Nanobody substitutions against a tRNA-specific adenosine deaminase

The target is a tRNA-specific adenosine deaminase from Fibrobacterota: MKDEEMNKAKQPKAATSNLKASETSDLTAHTLEDERFMRMALREAEKAFDEKEIPIGCVIVKDGVVIGKGHNQIEMLKDATAHAEILSIGTAASSLENWRLDGCTLYVTLEPCPMCAGAILNSRISRVVYGSPDTRFGGCGTTIDVISNNALKREVEVVGGLLADECLGLLKAFFQKMRLEKGDSGNKGIS

The starting nanobody, the first baseline, is: ELQLVESGGGLVQAGGSLTVSCAASGFTFSTPAMHWSRQAPGKERELVATIIYTGRTIYADTVKGRFTISRDNAKNTLYLQMNSLKPEDTAMYYCARDRSNLYGEFYWGQGTQVTVSG

Predicted complex (target, then binder):
């Protein structure tokens, strides 16, 4: 089994592809609301897909209301830091006229990298929900954990794996599409 | 206990049509990306079609317009309808599902042979 090995220190709560109905109903109120917002983040990711950007999307929610959203725009803005999370944090702060995002939940389709995890800490976001873990550069527990024992002593709830199959599938489809458009056969592509 | 079992391969004449199918079990079928690959004799395995949770499909240029991937979530079955078949479509056809990490391998089936004569 080559499933991703979870970090010993912390394992985010997971929404799995083999989720049973009884498990879903046990978490229905929180999972259904979180699922709704993650699907909005997925719609942002699909915009990135159509713009030929890596399809990562993000929404930020306070008191049940989306106050910021964004998707990857690295190529469009020529800015290596133009990640979905960074753009969404900026939009949310503008909406509140406040850089402090206390009480907000950030939903993102791919586990935040260390840069974005640091931005989450700086912005005082209370809760992070992510889709697919990032085995290459995930900063919220998969490769490094910027959040759990951070120097700022912030307590941030992290939930991973929500709609992970959908989030992962969109990312892999994008990389396949980009490889095929370059003329490669895919002999070492997605695998 | 994840299983992917392909069927429907066989011998077909050039210009003909064939549908191969893949019965899936051991996972929630509707959520992951699903794929068809093929491997011709002496060649490397290549992805030919992908379908994701929204129904979006992606095809290799060599099959675009001739092949159609679809899935029936009620039957946990993935399909590849192949039209206007050419001798160069001769290959072992494999059903595949993404593994649970971004950069990991696929779960593969055993394959079904498609042979196009002419």
């Amino acid at each position: 089994m080559k499933d991703e090995e979870m970090n010993k220190a912390k394992q985010p709560k997971a929404a799995t592809s083999n989720l049973k109905a009884s498990e879903t109903s046990d978490l229905t109120a929180h999972t259904l609301e979180d699922e709704r917002f993650m699907r909005m983040a997925l719609r942002e990711a699909e915009k990135a897909f159509d713009e030929k950007e890596i399809p990562i999307g993000c929404v930020i929610v306070k008191d049940g209301v989306v106050i910021g959203k964004g998707h990857n725009q690295i190529e469009m803005l020529k800015d290596a830091t133009a990640h979905a999370e960074i753009l969404s944090i900026g939009t949310a702060a503008s909406s509140l006229e406040n850089w402090r995002l206390d009480g907000c939940t950030l939903y993102v389709t791919l586990e935040p990298c260390p840069m974005c995890a640091g931005a989450i800490l700086n912005s005082r976001i209370s809760r992070v929900v992510y889709g697919s873990p990032d085995t290459r550069f995930g900063g919220c527990g998969t490769t490094i954990d910027v959040i759990s024992n951070n120097a700022l002593k912030r307590e941030v709830e992290v939930v991973g794996g929500l709609l992970a199959d959908e989030c992962l599938g969109l990312l892999k489809a994008f990389f396949q599409k980009m490889r095929l458009e370059k003329g490669d056969s895919g002999n070492k592509g997605i695998s | 206990e994840l299983q992917l079992v392909e069927s429907g391969g066989g011998l077909v004449q050039a210009g003909g049509s064939l549908t191969v199918s893949c019965a899936a079990s051991g996972f929630t079928f509707s959520t992951p990306a699903m794929h068809w690959s093929r491997q011709a004799p002496g060649k490397e395995r290549e992805l030919v079609a992908t379908i994701i949770y929204t129904g979006r499909t992606i095809y290799a240029d060599t099959v675009k317009g001739r092949f159609t991937i679809s899935r029936d979530n009620a039957k946990n079955t993935l399909y590849l309808q192949m039209n206007s078949l050419k001798p160069e479509d001769t290959a072992m056809y494999y059903c595949a599902r993404d593994r649970s990490n971004l950069y990991g391998e696929f779960y593969w089936g055993q394959g079904t042979q498609v042979t196009v004569s002419g």

All structures and changes in binding described here come from computation, not experiment.

1. What does Asp98→Glu in the nanobody's CDR3 do? Result: Predicted binding is reduced. In the baseline, Asp98 rests against the target's Lys172 and forms a salt bridge with it. Glutamate keeps the negative charge but adds a methylene group, and the mutant cannot be placed reliably on the target. The longer side chain may fit this spot poorly.

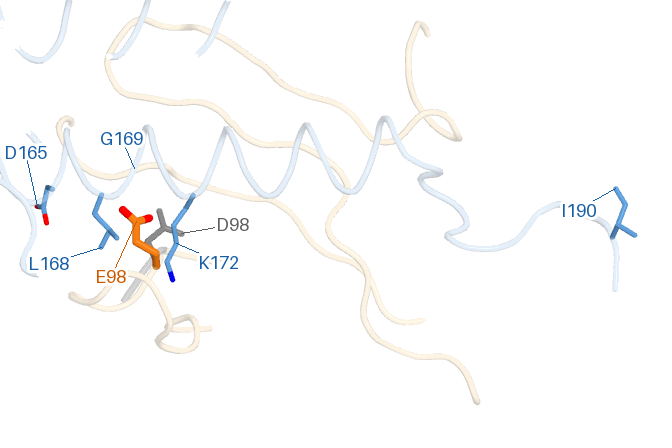
Asp98→Glu near target Asp165, Leu168 and Lys172, with the old side chain gray, the new one orange and target residues blue. Here and below, any dashes link polar atoms that lie close in one sampled model; the text goes by what most predictions agree on, which may be fewer bonds.

2. How does Ala33→His/Asp98→Trp, spanning CDR1 and CDR3, fare? Result: The pair is disfavored by the calculation. Ala33 lies against Gly169 in a target helix, while Asp98 pairs with target Lys172. Both become bulky rings, and no dependable binding mode emerges. Crowding against the helix is plausible, but neither substitution can be blamed alone.

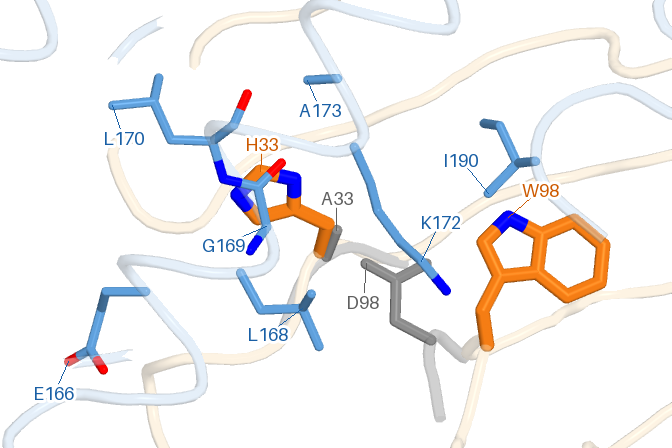
Ala33→His/Asp98→Trp overlaid on the baseline pose, near target Gly169, Lys172 and Ala173.

3. What follows from Ile52→Val/Arg56→Ile in CDR2? Result: The mutant is less likely to bind, by the model. Ile52 contacts target Leu170, and Arg56 lies against target Phe49 while forming a salt bridge with Asp50. Valine has a shorter hydrophobic reach, and isoleucine cannot pair with a carboxylate. Either could matter, although the mutant's own contacts are uncertain.

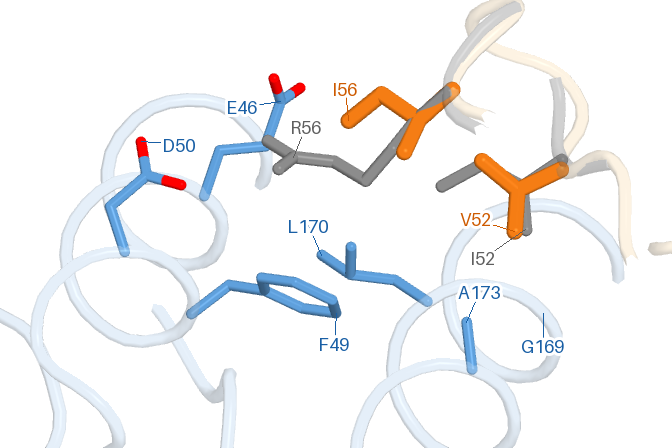
Ile52→Val/Arg56→Ile overlaid on the baseline pose, near target Phe49, Asp50 and Leu170.

4. What about Arg56→Lys/Ile58→Tyr, also in CDR2? Result: It is predicted to destabilize the complex. Lysine keeps the charge that suits target Asp50 but lacks arginine's flat guanidinium group, which can lie along a ring like that of target Phe49. Tyrosine adds bulk where Ile58 meets target Ala173 and Lys177. With no trustworthy structure for this double mutant, both explanations remain conjecture.

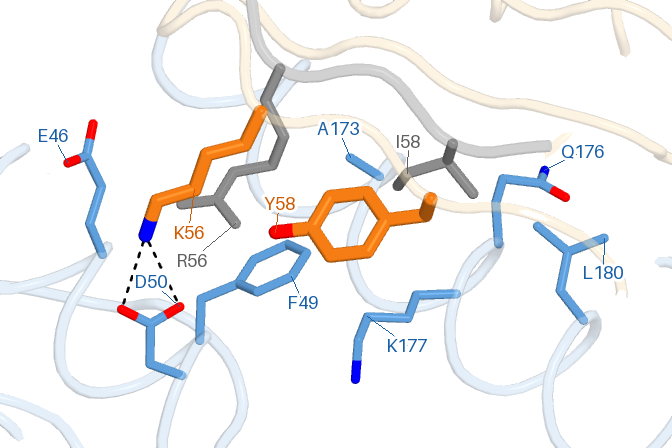
Arg56→Lys/Ile58→Tyr with target Phe49, Asp50, Ala173 and Lys177.

5. How does the model respond to Phe27→Asn in CDR1? Result: Predicted binding is reduced. Phe27 has no consistent contact with the target, and the mutant's placement is unresolved, so contacts do not explain the outcome. A phenylalanine here often tucks into the nanobody's own fold, and a small polar residue might leave CDR1 less well supported.

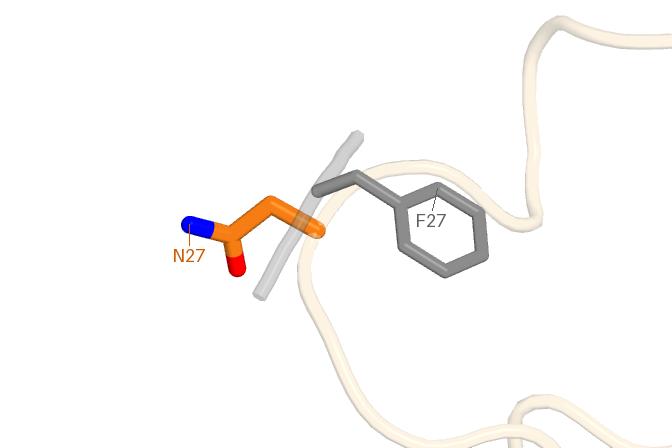
Phe27→Asn, with no target residue close enough to be drawn.

6. What is the effect of Ala33→Tyr/Gly104→Leu, in CDR1 and CDR3? Result: The calculation disfavors it. Ala33 sits against target Gly169, and Gly104 only grazes target Lys172. The mutant finds no clear docking position. Tyrosine may be too large for the space beside the helix, or leucine may restrict a loop shape that glycine allows.

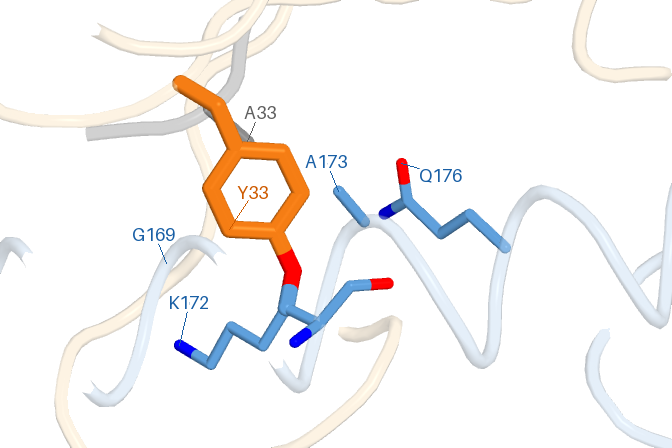
Ala33→Tyr with target Gly169, Lys172, Ala173 and Gln176.

7. How does Asp98→Thr/Phe106→Leu in CDR3 compare with the baseline? Result: By the model, binding is less likely. Threonine lacks the charge with which Asp98 meets target Lys172, and leucine is smaller than the ring that touches target Ser191. The new contacts cannot be assigned with confidence, and the share of each substitution is unknown.

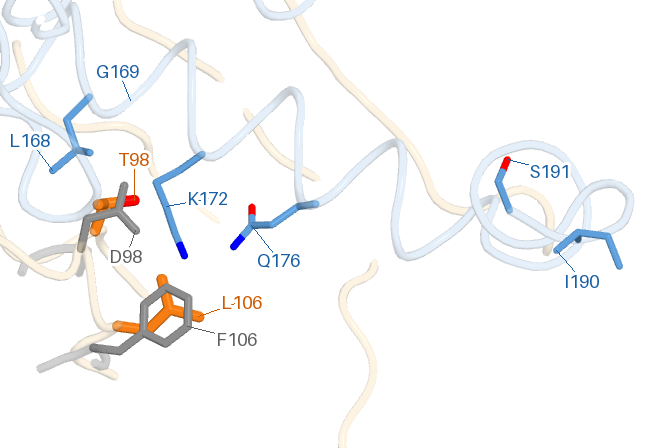
Asp98→Thr/Phe106→Leu with target Lys172, Ile190 and Ser191.

8. What happens with His35→Val/Glu105→Trp, in CDR1 and CDR3? Result: The substitutions are predicted to destabilize the complex. His35 only brushes target Gln176, as Glu105 does target Lys172, and the mutant has no well-defined bound position. Such faint contacts explain little. Altered packing within the nanobody or the loss of a negative charge near the lysine might contribute.

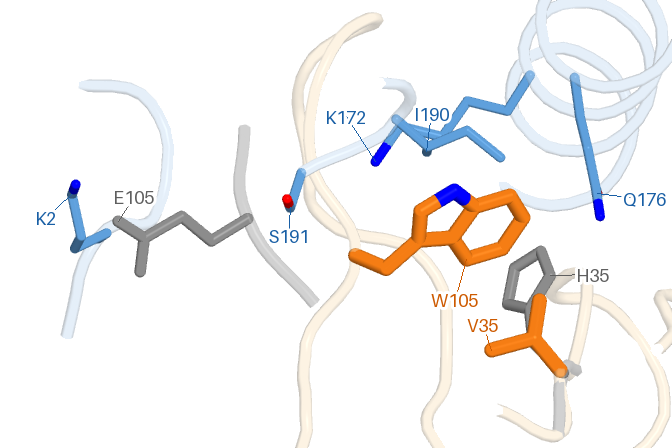
His35→Val/Glu105→Trp overlaid on the baseline pose, near target Lys172 and Gln176.

9. Does Thr50→Ala in CDR2 change predicted binding? Result: Yes, predicted binding is reduced. Thr50 forms a hydrogen bond with Gln176 on a target helix, and alanine has no hydroxyl to offer. The mutant's geometry is uncertain, but loss of that bond is the simplest inference.

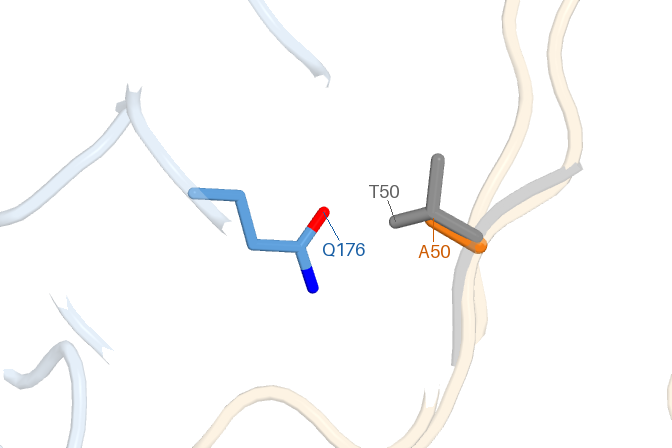
Thr50→Ala overlaid on the baseline pose, beside target Gln176.

10. Where does Tyr53→Phe in CDR2 rank? Result: It is disfavored by the calculation. Tyr53 nestles against target Leu42 and Glu166 and forms a hydrogen bond with Glu46. Phenylalanine retains the ring and gives up only the hydroxyl, yet no convincing complex is obtained. This suggests that the bond to the carboxylate matters and that ring packing alone is not enough.

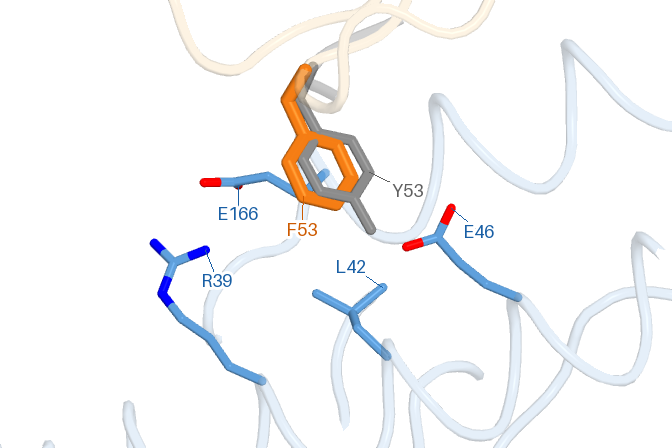
Tyr53→Phe with target Arg39, Leu42, Glu46 and Glu166.

11. What does Phe27→Gln in CDR1 do? Result: The model makes this mutant less likely to bind. Phe27 has no lasting target contact to lose, and the glutamine mutant cannot be positioned reliably. Amides of both lengths rank below the ring, which is consistent with a structural role inside the nanobody.

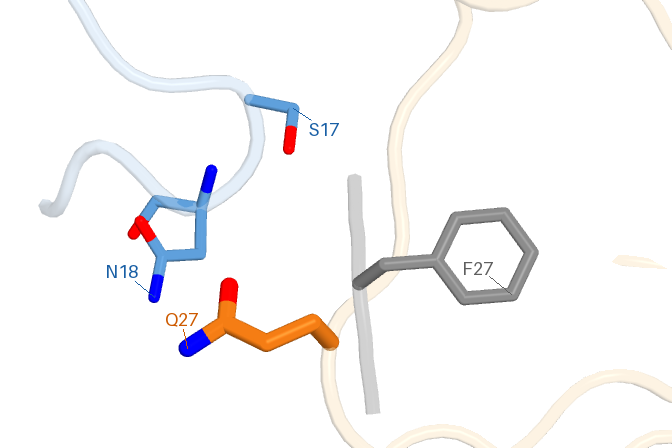
Phe27→Gln overlaid on the baseline pose, with target Ser17 and Asn18.

12. How does Phe106→Arg in CDR3 fare? Result: Predicted binding is essentially unchanged, and the starting design remains the baseline. The ring's contact with target Ser191 gives way to a glancing contact between arginine and target Gln176. Meanwhile, target Lys172 loses its salbridge partner, nanobody Asp98, and gains a hydrogen bond to the backbone of nanobody Asn101. These changes may roughly cancel, so the salt bridge appears replaceable.

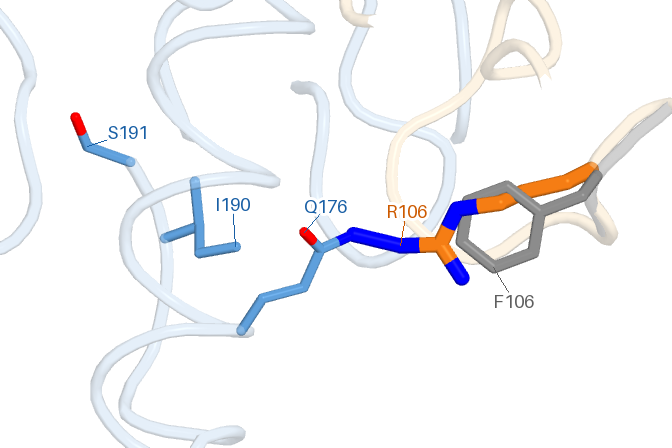
Phe106→Arg with target Gln176, Ile190 and Ser191.

13. And Phe106→Val, at the same position? Result: It is predicted to destabilize the complex, and its bound arrangement is unclear. Losing the contact with target Ser191 is an insufficient explanation, since arginine loses it too and is tolerated. Valine is short and branches close to the backbone, so it may support the CDR3 loop less well than either longer residue.

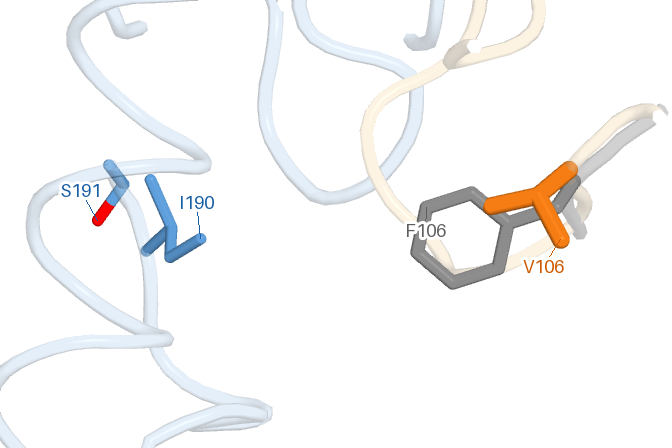
Phe106→Val with target Ile190 and Ser191.

14. What follows from Thr54→Asn in CDR2? Result: Predicted binding is greatly improved, and this mutant becomes the baseline. Thr54 scarcely reaches target Glu46, whereas Asn54 forms a hydrogen bond with it. The amide carries its donor farther from the backbone than threonine's hydroxyl, which probably lets it join Tyr53 at the same carboxylate. Nanobody Ala33 loses its contact with target Gly169, apparently an affordable loss.

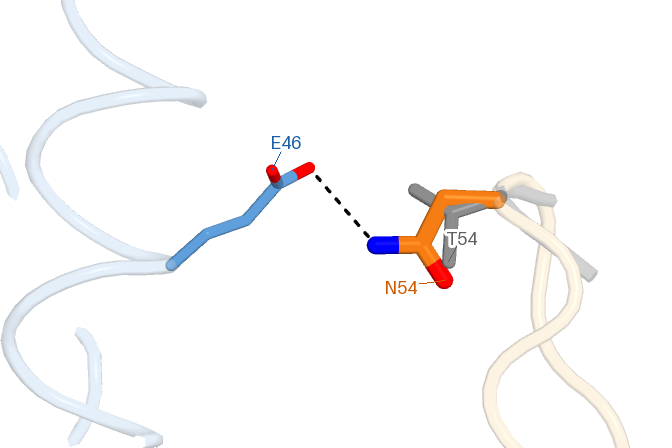
Thr54→Asn beside target Glu46.

15. What is the effect of Arg99→Gly in CDR3? Result: The calculation strongly favors it, and it joins Asn54 in the baseline. Both arginine and glycine make only marginal contact with target Leu168 and Lys172, so local contacts do not account for the gain. The nanobody does shift on the target. Glycine may let the loop settle differently, and removing a positive charge near the lysine may relieve repulsion.

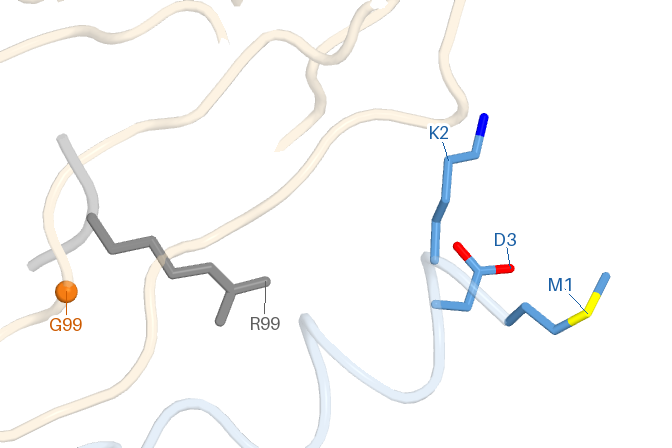
Arg99→Gly with target Met1, Lys2 and Asp3.

16. How does Leu102→Ile in CDR3 compare with the baseline? Result: Predicted binding is about the same, and leucine is kept. Either side chain lies against target Leu168, Leu171 and Ile190. This hydrophobic patch seems to accept both isomers despite their different branching.

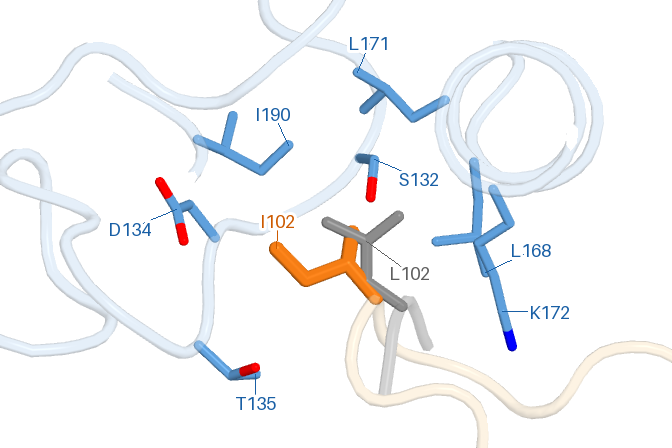
Leu102→Ile with target Leu168, Leu171 and Ile190.

17. What happens with Asn101→Asp/Tyr103→Glu in CDR3? Result: The pair is predicted to stabilize the complex and is carried forward. Asp101 keeps the contact with Thr135 in a target loop, while Glu103 stays against target Arg136 but loses tyrosine's contact with Ile190. The nanobody shifts, and the backbones of its Asp101 and Gly104 gain hydrogen bonds to target Lys172. Added negative charge plausibly suits the nearby arginine and lysine, though no new salt bridge appears and neither substitution can be credited alone.

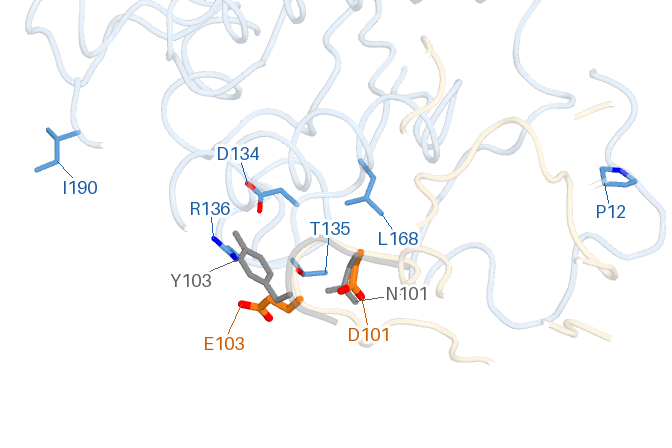
Asn101→Asp/Tyr103→Glu with target Thr135, Arg136 and Ile190.

The best design overall carries Thr54→Asn/Arg99→Gly/Asn101→Asp/Tyr103→Glu. Its interface is modelled with confidence, and its predicted binding is greatly improved over the start. Its sequence is: ELQLVESGGGLVQAGGSLTVSCAASGFTFSTPAMHWSRQAPGKERELVATIIYNGRTIYADTVKGRFTISRDNAKNTLYLQMNSLKPEDTAMYYCARDGSDLEGEFYWGQGTQVTVSG

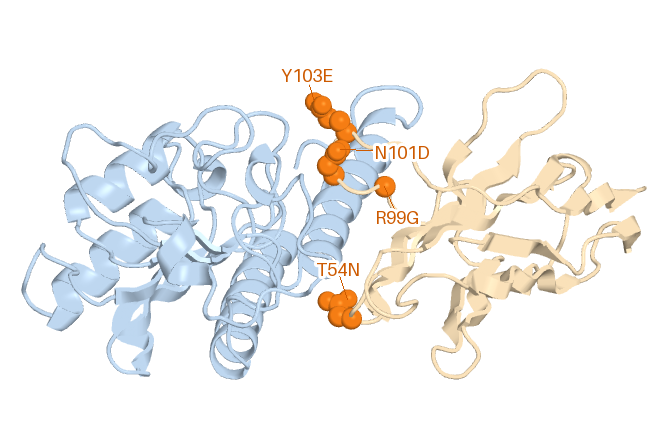
The final complex, with the target pale blue, the nanobody pale orange and the side chains that differ from the start as orange spheres.

Against this target, the predictions favor a CDR2 that combines polar bonds with close packing on the helices. That means hydrogen-bond donors at Tyr53 and Asn54 for target Glu46, a hydroxyl at Thr50 for target Gln176, and Arg56 for target Phe49 and Asp50. The nanobody's aliphatic Ile52 and Ile58 cover target Leu170 and Ala173. Its Thr31 and Pro32 meet target Asp165, and framework Leu47 meets target Gln176, though these positions are untested.

In CDR3, the predictions favor glycine at 99, leucine or isoleucine at 102 for target Leu168 and Leu171, and acidic residues together at 101 and 103 beside target Thr135 and Arg136, with the loop's backbone engaging target Lys172.

The calculations, made on the starting design, disfavor removing the hydroxyl at nanobody position 50 or 53, replacing Phe27 with an amide, lengthening Asp98 to glutamate and placing valine at 106. Large rings at 33 and replacements for Arg56 also look unfavorable, although that evidence comes only from paired substitutions.